Nanobody design against a Sel1 repeat protein

The target is a Sel1 repeat protein from Alphaproteobacteria: MSFIAQIDDQMEQIIRLVHVDRAQGLKALQRLAEQGDRSAIDFLGRYLSEEEETTDLALPWLRKADEFASPDAAWNLAMIARGRGSVDEMRHWIDRAADLGEEDAAAIRENNYDVDAFLASLSE

The starting nanobody, numbered sequentially along its chain: QLQLVESGGGLVQAGGSLRLSCTASGSVASMGWFRQGPGKEREFVAYIFITNGTTYYADSVKGRFTISRDNAKNTLYLQMNSLKSEDTAVYYCAAIERNRPTLGVWGKGTRVTVSS

A model of the two together, with the target as the first chain:
């Protein structure tokens, strides 16, 4: 049973604040994630993983989100491992994401872990 | 500087559908839709991270609205179905620019009016 982030009023306000005053929004997001809020952990891990400069900061959050079965966190960990050339780790996280119900990961696993073919099909 | 241009707003009867579009002039890491109804604060609607397409929805629109993107056109969509009068608002596109985080990258908005 996979975690699906549920965006309540507090998270809505934080996401809005990130786009109005990024420093204050990220501070509030991080504080809520530190308190164990699952949606905040999931969103923060995803947010930090979008840029190379902050990807190492994202890893603890992504691993914490995987602990509560976030398919998106497992997928992100797979893509980070792929980008770093860690093929065995990439396959591990693809398997984990697929087991958690991530449909793209399931398709990739069934096609011999051919991530390049999958990503090429998205550029259309 | 990154620009966001929304389109697709209009007048629609309750129960109807509209599709909003937002085209970005540059590379983005994430995009989202917010809305501001009469006399209300701007509120979150839906959000997508570009790299893997992860999506988030406000509870009030889950199941009725779908966020998506067309990478070739650098365009974000919001498909709005089963519209209600409380969906009446100006809808704003917002984005985080890739490799150039800037404050307050917002479009000018597109108006949606849902008549009963």
């Amino acid at each position: 049973m996979s975690f699906i982030a549920q965006i309540d009023d507090q998270m809505e306000q934080i996401i809005r604040l990130v786009h109005v005053d990024r420093a204050q929004g990220l501070k509030a997001l991080q504080r809520l994630a530190e308190q164990g809020d699952r949606s905040a952990i999931d969103f923060l891990g995803r947010y930090l993983s979008e840029e190379e400069e902050t990807t190492d900061l994202a890893l603890p959050w992504l691993r914490k989100a995987d602990e509560f079965a976030s398919p998106d966190a497992a997928w992100n960990l797979a893509m980070i491992a792929r980008g770093r050339g860690s093929v065995d780790e990439m396959r591990h996280w693809i398997d984990r994401a697929a087991d958690l119900g991530e449909e793209d990961a399931a398709a990739i696993r069934e096609n011999n872990y051919d991530v390049d073919a999958f990503l090429a099909s998205l550029s259309e | 500087q990154l620009q966001l241009v929304e389109s697709g707003g209009g007048l629609v009867q309750a129960g109807g559908s509209l599709r909003l579009s937002c085209t970005a002039s540059g590379s983005v890491a994430s995009m989202g839709w917010f809305r501001q109804g009469p006399g209300k604060e701007r509120e979150f609607v839906a959000y997508i991270f570009i790299t893997n397409g992860t999506t988030y929805y406000a509870d009030s629109v889950k199941g009725r609205f779908t966020i998506s993107r067309d990478n070739a056109k650098n365009t974000l969509y919001l498909q709005m179905n089963s519209l209600k009068s409380e969906d009446t608002a100006v809808y704003y596109c917002a984005a985080i620019e890739r490799n150039r985080p800037t404050l307050g990258v917002w479009g000018k908005g597109t108006r949606v009016t849902v008549s009963s």

All structures and binding effects here are computed, and none has been tested by experiment.

1. What does A29R do to the starting binder? It is predicted to boost binding. Alanine only rests against target E50, whereas arginine also forms a salt bridge with target E51 and hydrogen-bonds to target Y47. A long, positive side chain seems to suit this acidic patch, despite the nearby target R22. This design becomes the running best.

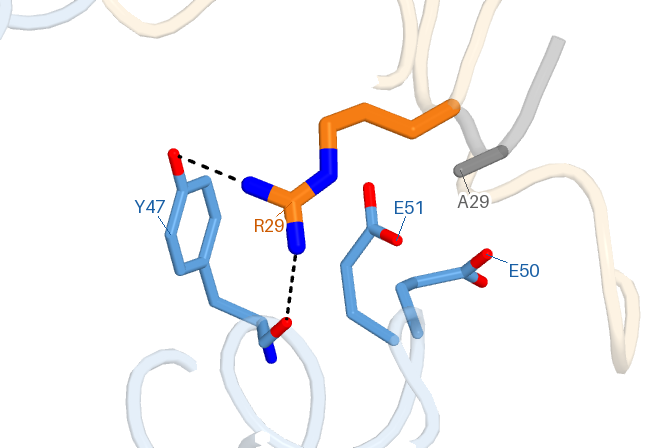
A29R is shown with the old side chain in gray, the new one in orange, and target Y47, E50 and E51 in blue. Dashes in these pictures mark polar contacts in a single prediction; the discussion ignores those that don't recur across predictions.

2. How does an aromatic ring at the same position, R29Y, compare? The calculation disfavors it. The salt bridge to target E51 disappears and the binder sits differently, with tyrosine hydrogen-bonding to target D42 and lying against F43, R46 and D72. Arginine may help hold the earlier arrangement, and it stays.

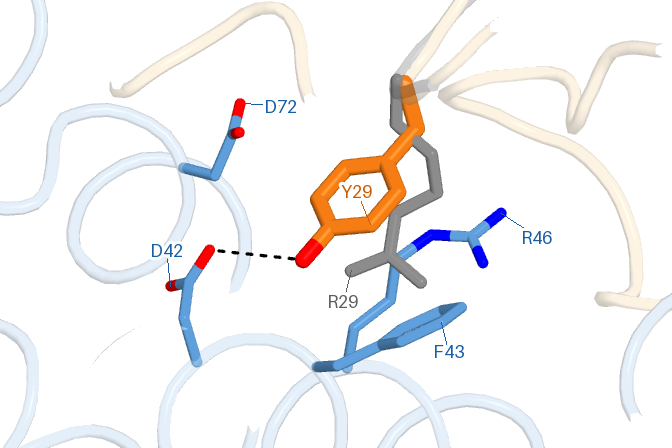
R29Y appears with target D42, F43, R46 and D72, the old binder laid onto the new pose.

3. What follows from T54A/G104T? The pair is favored by the calculation and carried forward. Binder A54 gives up threonine's hydrogen bonds to target R46 and D72 but still touches R46. Where glycine hardly reached target H19, binder T104 presses against it and hydrogen-bonds to its backbone and to target R22. Those bonds may outweigh the lost ones, though neither change is tested alone.

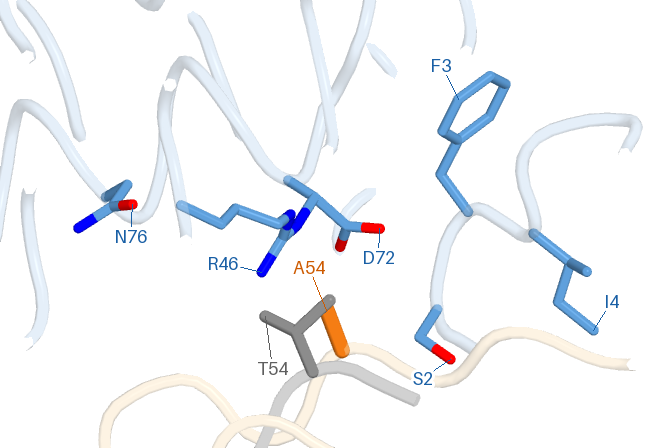
T54A is drawn among target S2, F3, I4, R46, D72 and N76.

4. What happens when three neighbors in the binder's second variable loop change together, T51R/N52D/G53F? A large boost in binding is predicted. Threonine bonded only to target E50, while R51 keeps the backbone bond there, bonds to the backbone of target S49, pairs with E52 and lies against M79 and I80. Binder D52 trades asparagine's hydrogen bonds to target R46 and N76 for a salt bridge with R46 and contacts with W75, N76 and M79. Binder F53 reaches target L119 and L122, where glycine had no lasting contact. Matched charges and added hydrophobic contact probably share the credit, and all three changes join the running best.

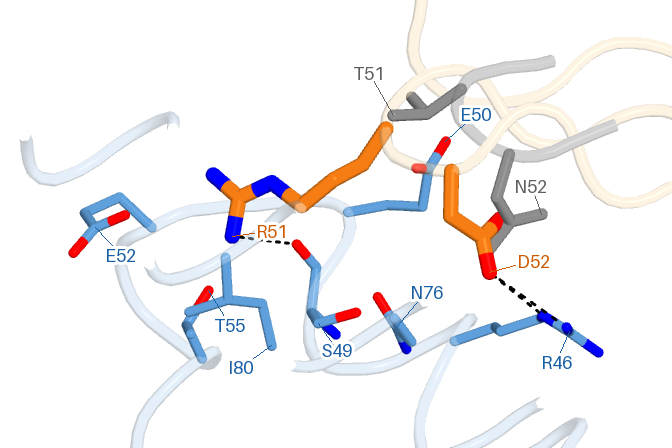
N52D and T51R are shown with target R46, S49, E50, E52, N76 and I80.

5. How does Y47R/F53N/Y56L fare? It is strongly disfavored by the calculation. In the running best, binder Y47 touches target H19 and F43, F53 meets the target's leucines, and Y56 spans target A5, I7, I15, F43 and R46. The new design cannot be placed reliably, so its contacts are unknown, but removing three rings plausibly leaves much hydrophobic surface uncovered.

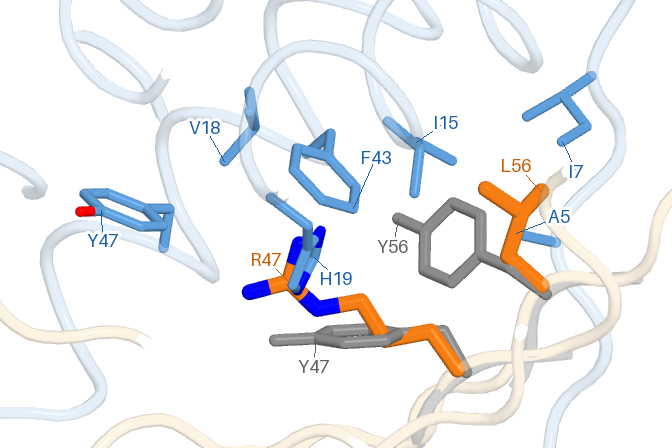
Y56L and Y47R are overlaid on the earlier pose near target A5, I7, I15, H19 and F43.

6. What if two arginines become short and neutral, in R29N/R51S? Predicted binding diminishes sharply. Binder N29 still hydrogen-bonds to target E51, and S51 to target E50, but the salt bridges to target E51 and E52 are gone. Position 51 also stops reaching target M79 and I80, and the binder shifts. Hydrogen bonds alone seem a poor substitute for charge and length here.

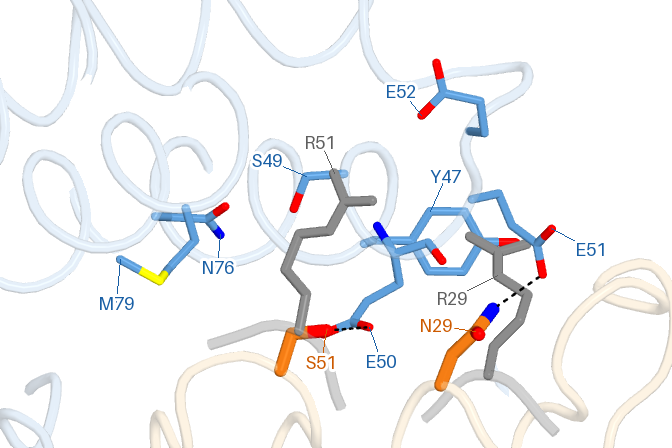
R51S and R29N appear beside target Y47, S49, E50, E51, E52 and M79.

7. Where does F49H/F53L/T104H lead? The calculation disfavors it heavily. Binder F49 normally nests among target F43, R46, Y47 and E50, while F53 touches target L119 and L122, and T104 bonds to target H19 and R22. No dependable arrangement emerges for this design. A more polar ring may suit position 49 poorly, but any of the changes could be responsible.

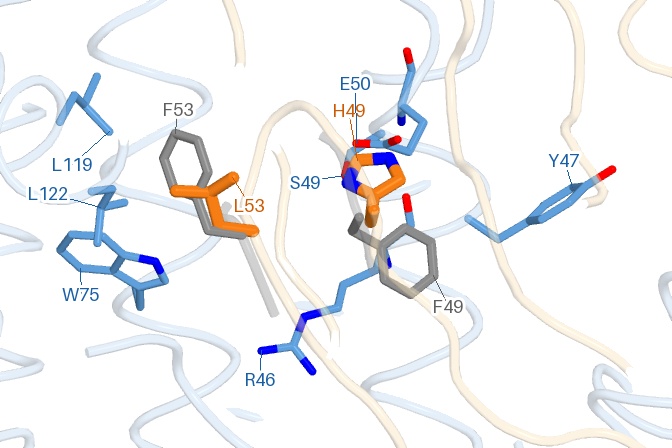
F49H and F53L are laid onto the earlier pose with target R46, Y47, E50, L119 and L122.

8. What is the effect of R51S/T102S, which leaves binder R29 in place? It is predicted to diminish binding greatly. Serine 51 bonds to target E50 but loses arginine's contacts with S49, E52, M79 and I80. Binder S102 gains a backbone hydrogen bond to target R22, which threonine only grazed, so position 51 is the likelier cause.

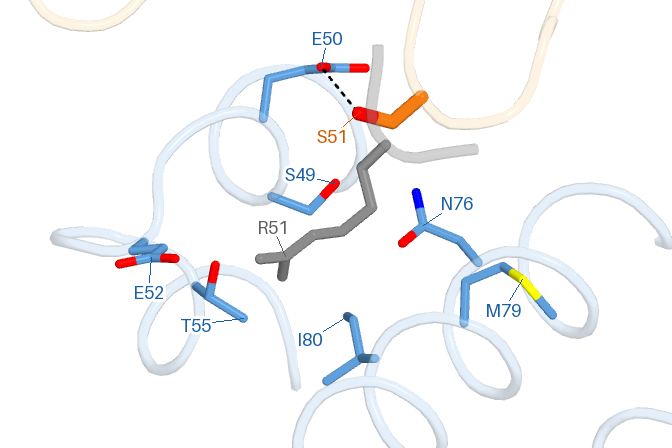
R51S is drawn with target S49, E50, E52, M79 and I80.

9. How does the binder respond to Y47S/F49Y? This design is strongly disfavored by the calculation, and its position on the target is uncertain. Serine probably cannot cover target H19 and F43 as tyrosine did. The added hydroxyl at binder position 49 might also crowd phenylalanine's site beside target R46 and Y47, but the two effects cannot be separated.

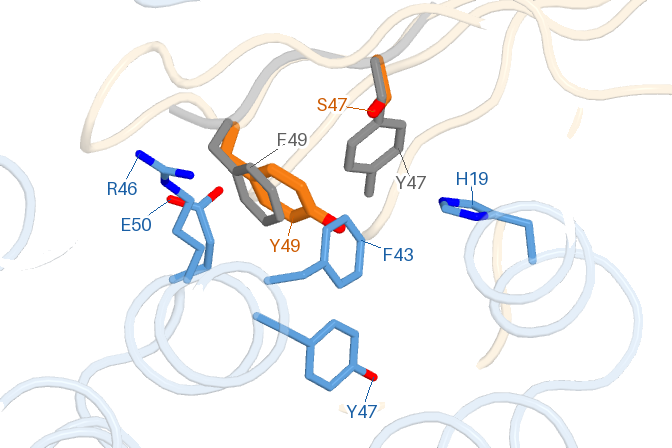
F49Y and Y47S are superimposed on the earlier pose beside target H19, F43, R46, Y47 and E50.

10. What about Y47L/T102E? It is predicted to boost binding and becomes the running best. Binder L47 keeps tyrosine's contact with target H19 and F43 without the hydrogen bond to H19, suggesting that hydrophobic contact is enough here. Binder E102, like the threonine before it, only brushes target R22. The contacts do not explain the gain.

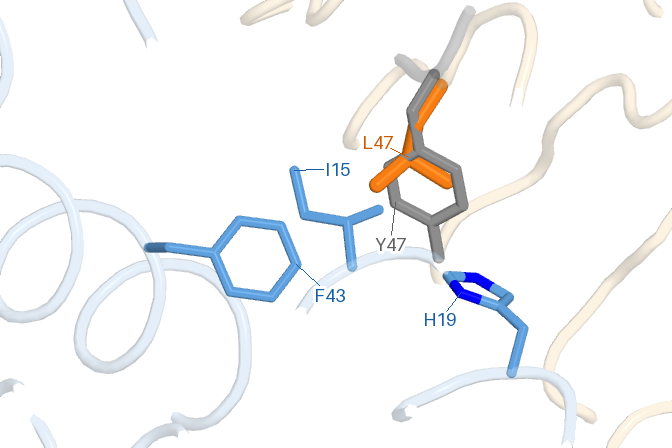
Y47L is shown with target I15, H19 and F43.

11. What comes of R29S/A54T? The calculation disfavors the pair. Binder S29 touches target E50 but loses arginine's salt bridge to E51 and its bond to the backbone of target Y47. The restored binder T54 hydrogen-bonds to target R46 and touches F3. Losing arginine is a plausible cost, as in design 2, although threonine may contribute too.

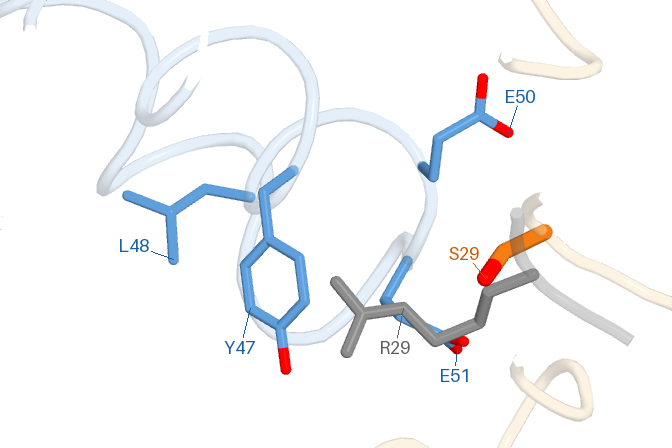
R29S appears next to target Y47, L48, E50 and E51.

12. How does F49R/A54T/P101Q turn out? Binding is expected to diminish greatly. Beforehand, binder F49 lies against target F43 and Y47, A54 touches target R46, and the backbone of P101 bonds to target R22. The new design has no trustworthy placement. Arginine at 49 would replace aromatic contact with a positive charge near target R46, a possible but unisolated cause.

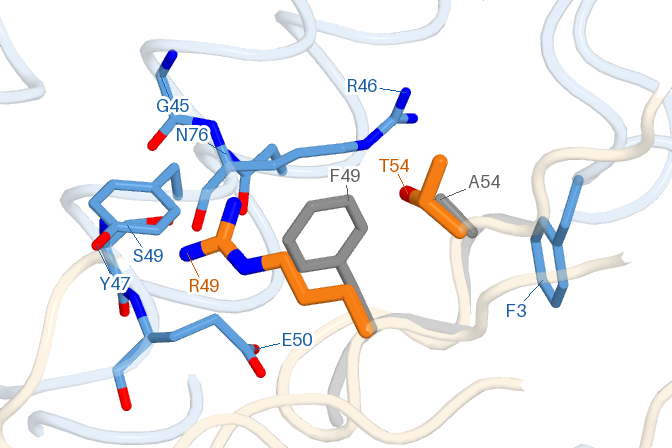
F49R and A54T are overlaid on the earlier pose with target F3, R46, Y47, E50 and N76.

13. What does the single change T55M bring? Predicted binding is essentially unchanged. Either binder residue makes backbone-to-backbone hydrogen bonds with target F3 and A5, and methionine adds contact with F3 and I4. The backbone pairing seems to be what matters at this position, and the running best keeps threonine.

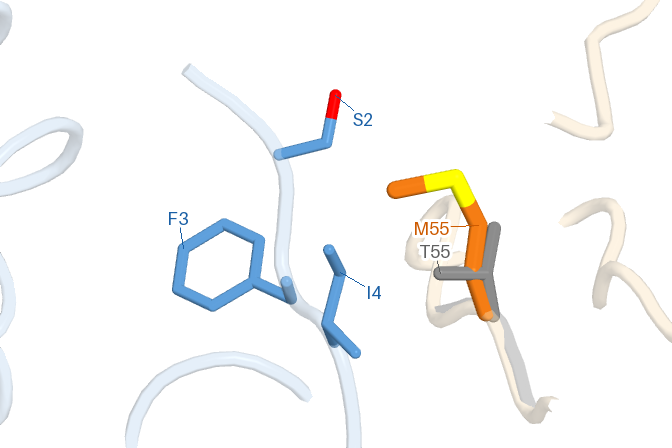
T55M is drawn alongside target S2, F3 and I4.

14. What if the binder gains two acidic residues, I96D/P101E? The calculation strongly disfavors this. Binder D96 forms a salt bridge with target R22, which isoleucine leaned against, and E101 keeps proline's backbone bond to R22. Elsewhere, binder R29 loses its bond to target Y47, and R51 leaves target M79. The new charge pair may not repay the cost of drawing a carboxylate out of water and disturbing other contacts.

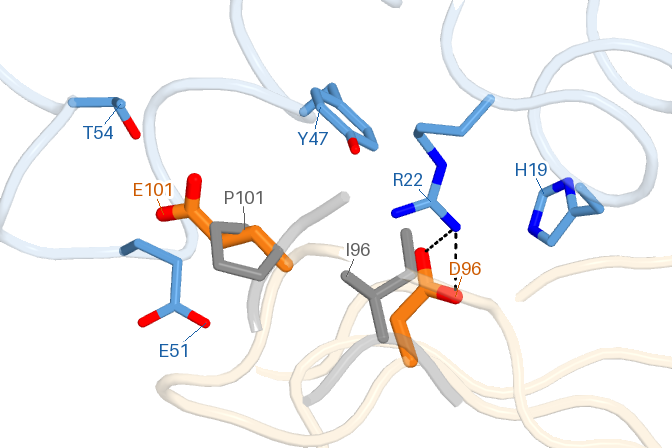
I96D and P101E are shown near target H19, R22, Y47 and E51.

15. How do aromatic rings compare with arginines in R51W/R98Y? They are predicted to diminish binding by a wide margin. Binder R51 paired with target E52, and R98 bonded to the backbone of target E50. With no reliable model of the new complex, one can only infer that bulky, uncharged rings match this acidic stretch poorly.

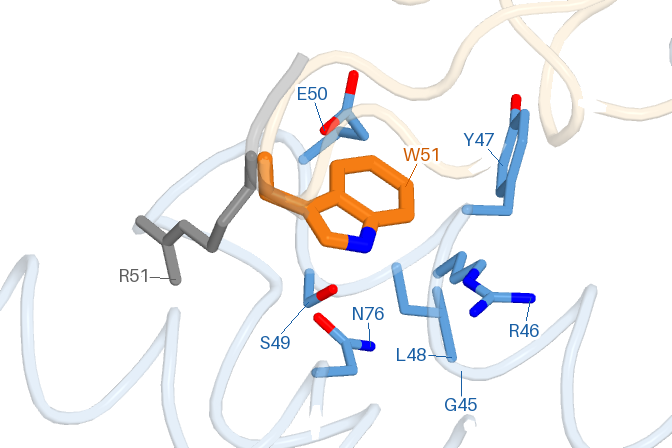
R51W is laid onto the earlier pose among target R46, Y47, S49, E50 and N76.

16. What does an acid at binder position 54, A54D, do? It is heavily disfavored by the calculation. Alanine simply touches target R46, while aspartate adds a salt bridge to it but also comes close to the negative target D72. Binder I50 loses its backbone bond to target E50, and R51 loses target M79 and I80. Repulsion and a disturbed loop probably outweigh the new bridge.

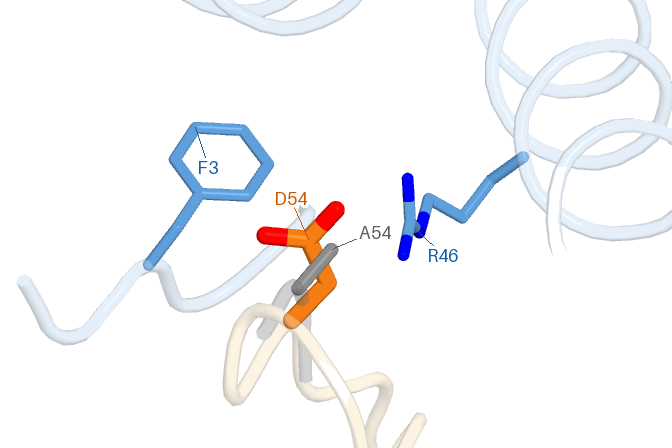
A54D appears with target F3 and R46.

17. What happens when R51T alone restores the starting residue? Predicted binding diminishes. Threonine hydrogen-bonds to target E50 and touches M79, but it lacks arginine's bond to S49, salt bridge with E52 and contact with I80. This isolates a contribution from binder R51, probably through both charge and reach.

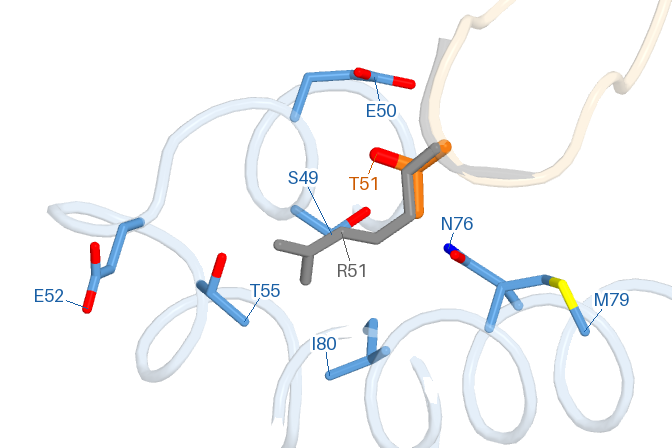
R51T is shown among target S49, E50, E52, M79 and I80.

The overall best is design 10, which carries A29R/Y47L/T51R/N52D/G53F/T54A/T102E/G104T. Its interface is modeled with confidence, and the calculation strongly favors it over the start.

Its sequence is: QLQLVESGGGLVQAGGSLRLSCTASGSVRSMGWFRQGPGKEREFVALIFIRDFATYYADSVKGRFTISRDNAKNTLYLQMNSLKSEDTAVYYCAAIERNRPELTVWGKGTRVTVSS

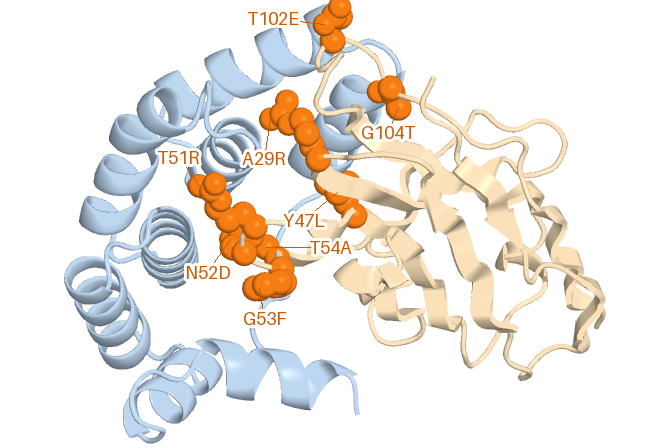
The final complex has the target in pale blue, the binder in pale orange, and side chains that differ from the start as orange spheres.

Against this target, the predictions favor long, positive side chains at binder positions 29 and 51, where arginines pair with target E51 and E52. Single changes support both choices. They also favor a hydrophobic center, with binder L47, F49 and Y56 gathered around target F43, and F53 reaching target L119. That evidence comes from combined changes, as does the support for binder D52 pairing with target R46 and for T104 bonding to target H19 and R22. A small, neutral alanine serves at binder position 54, while position 55 pairs through its backbone and accepts threonine or methionine.

The predictions argue against replacing either key arginine with a short or aromatic residue, and against combinations that make the hydrophobic center more polar. They also disfavor an acid at binder position 54, or acids at 96 and 101 together, where a new salt bridge comes with the loss of contacts elsewhere.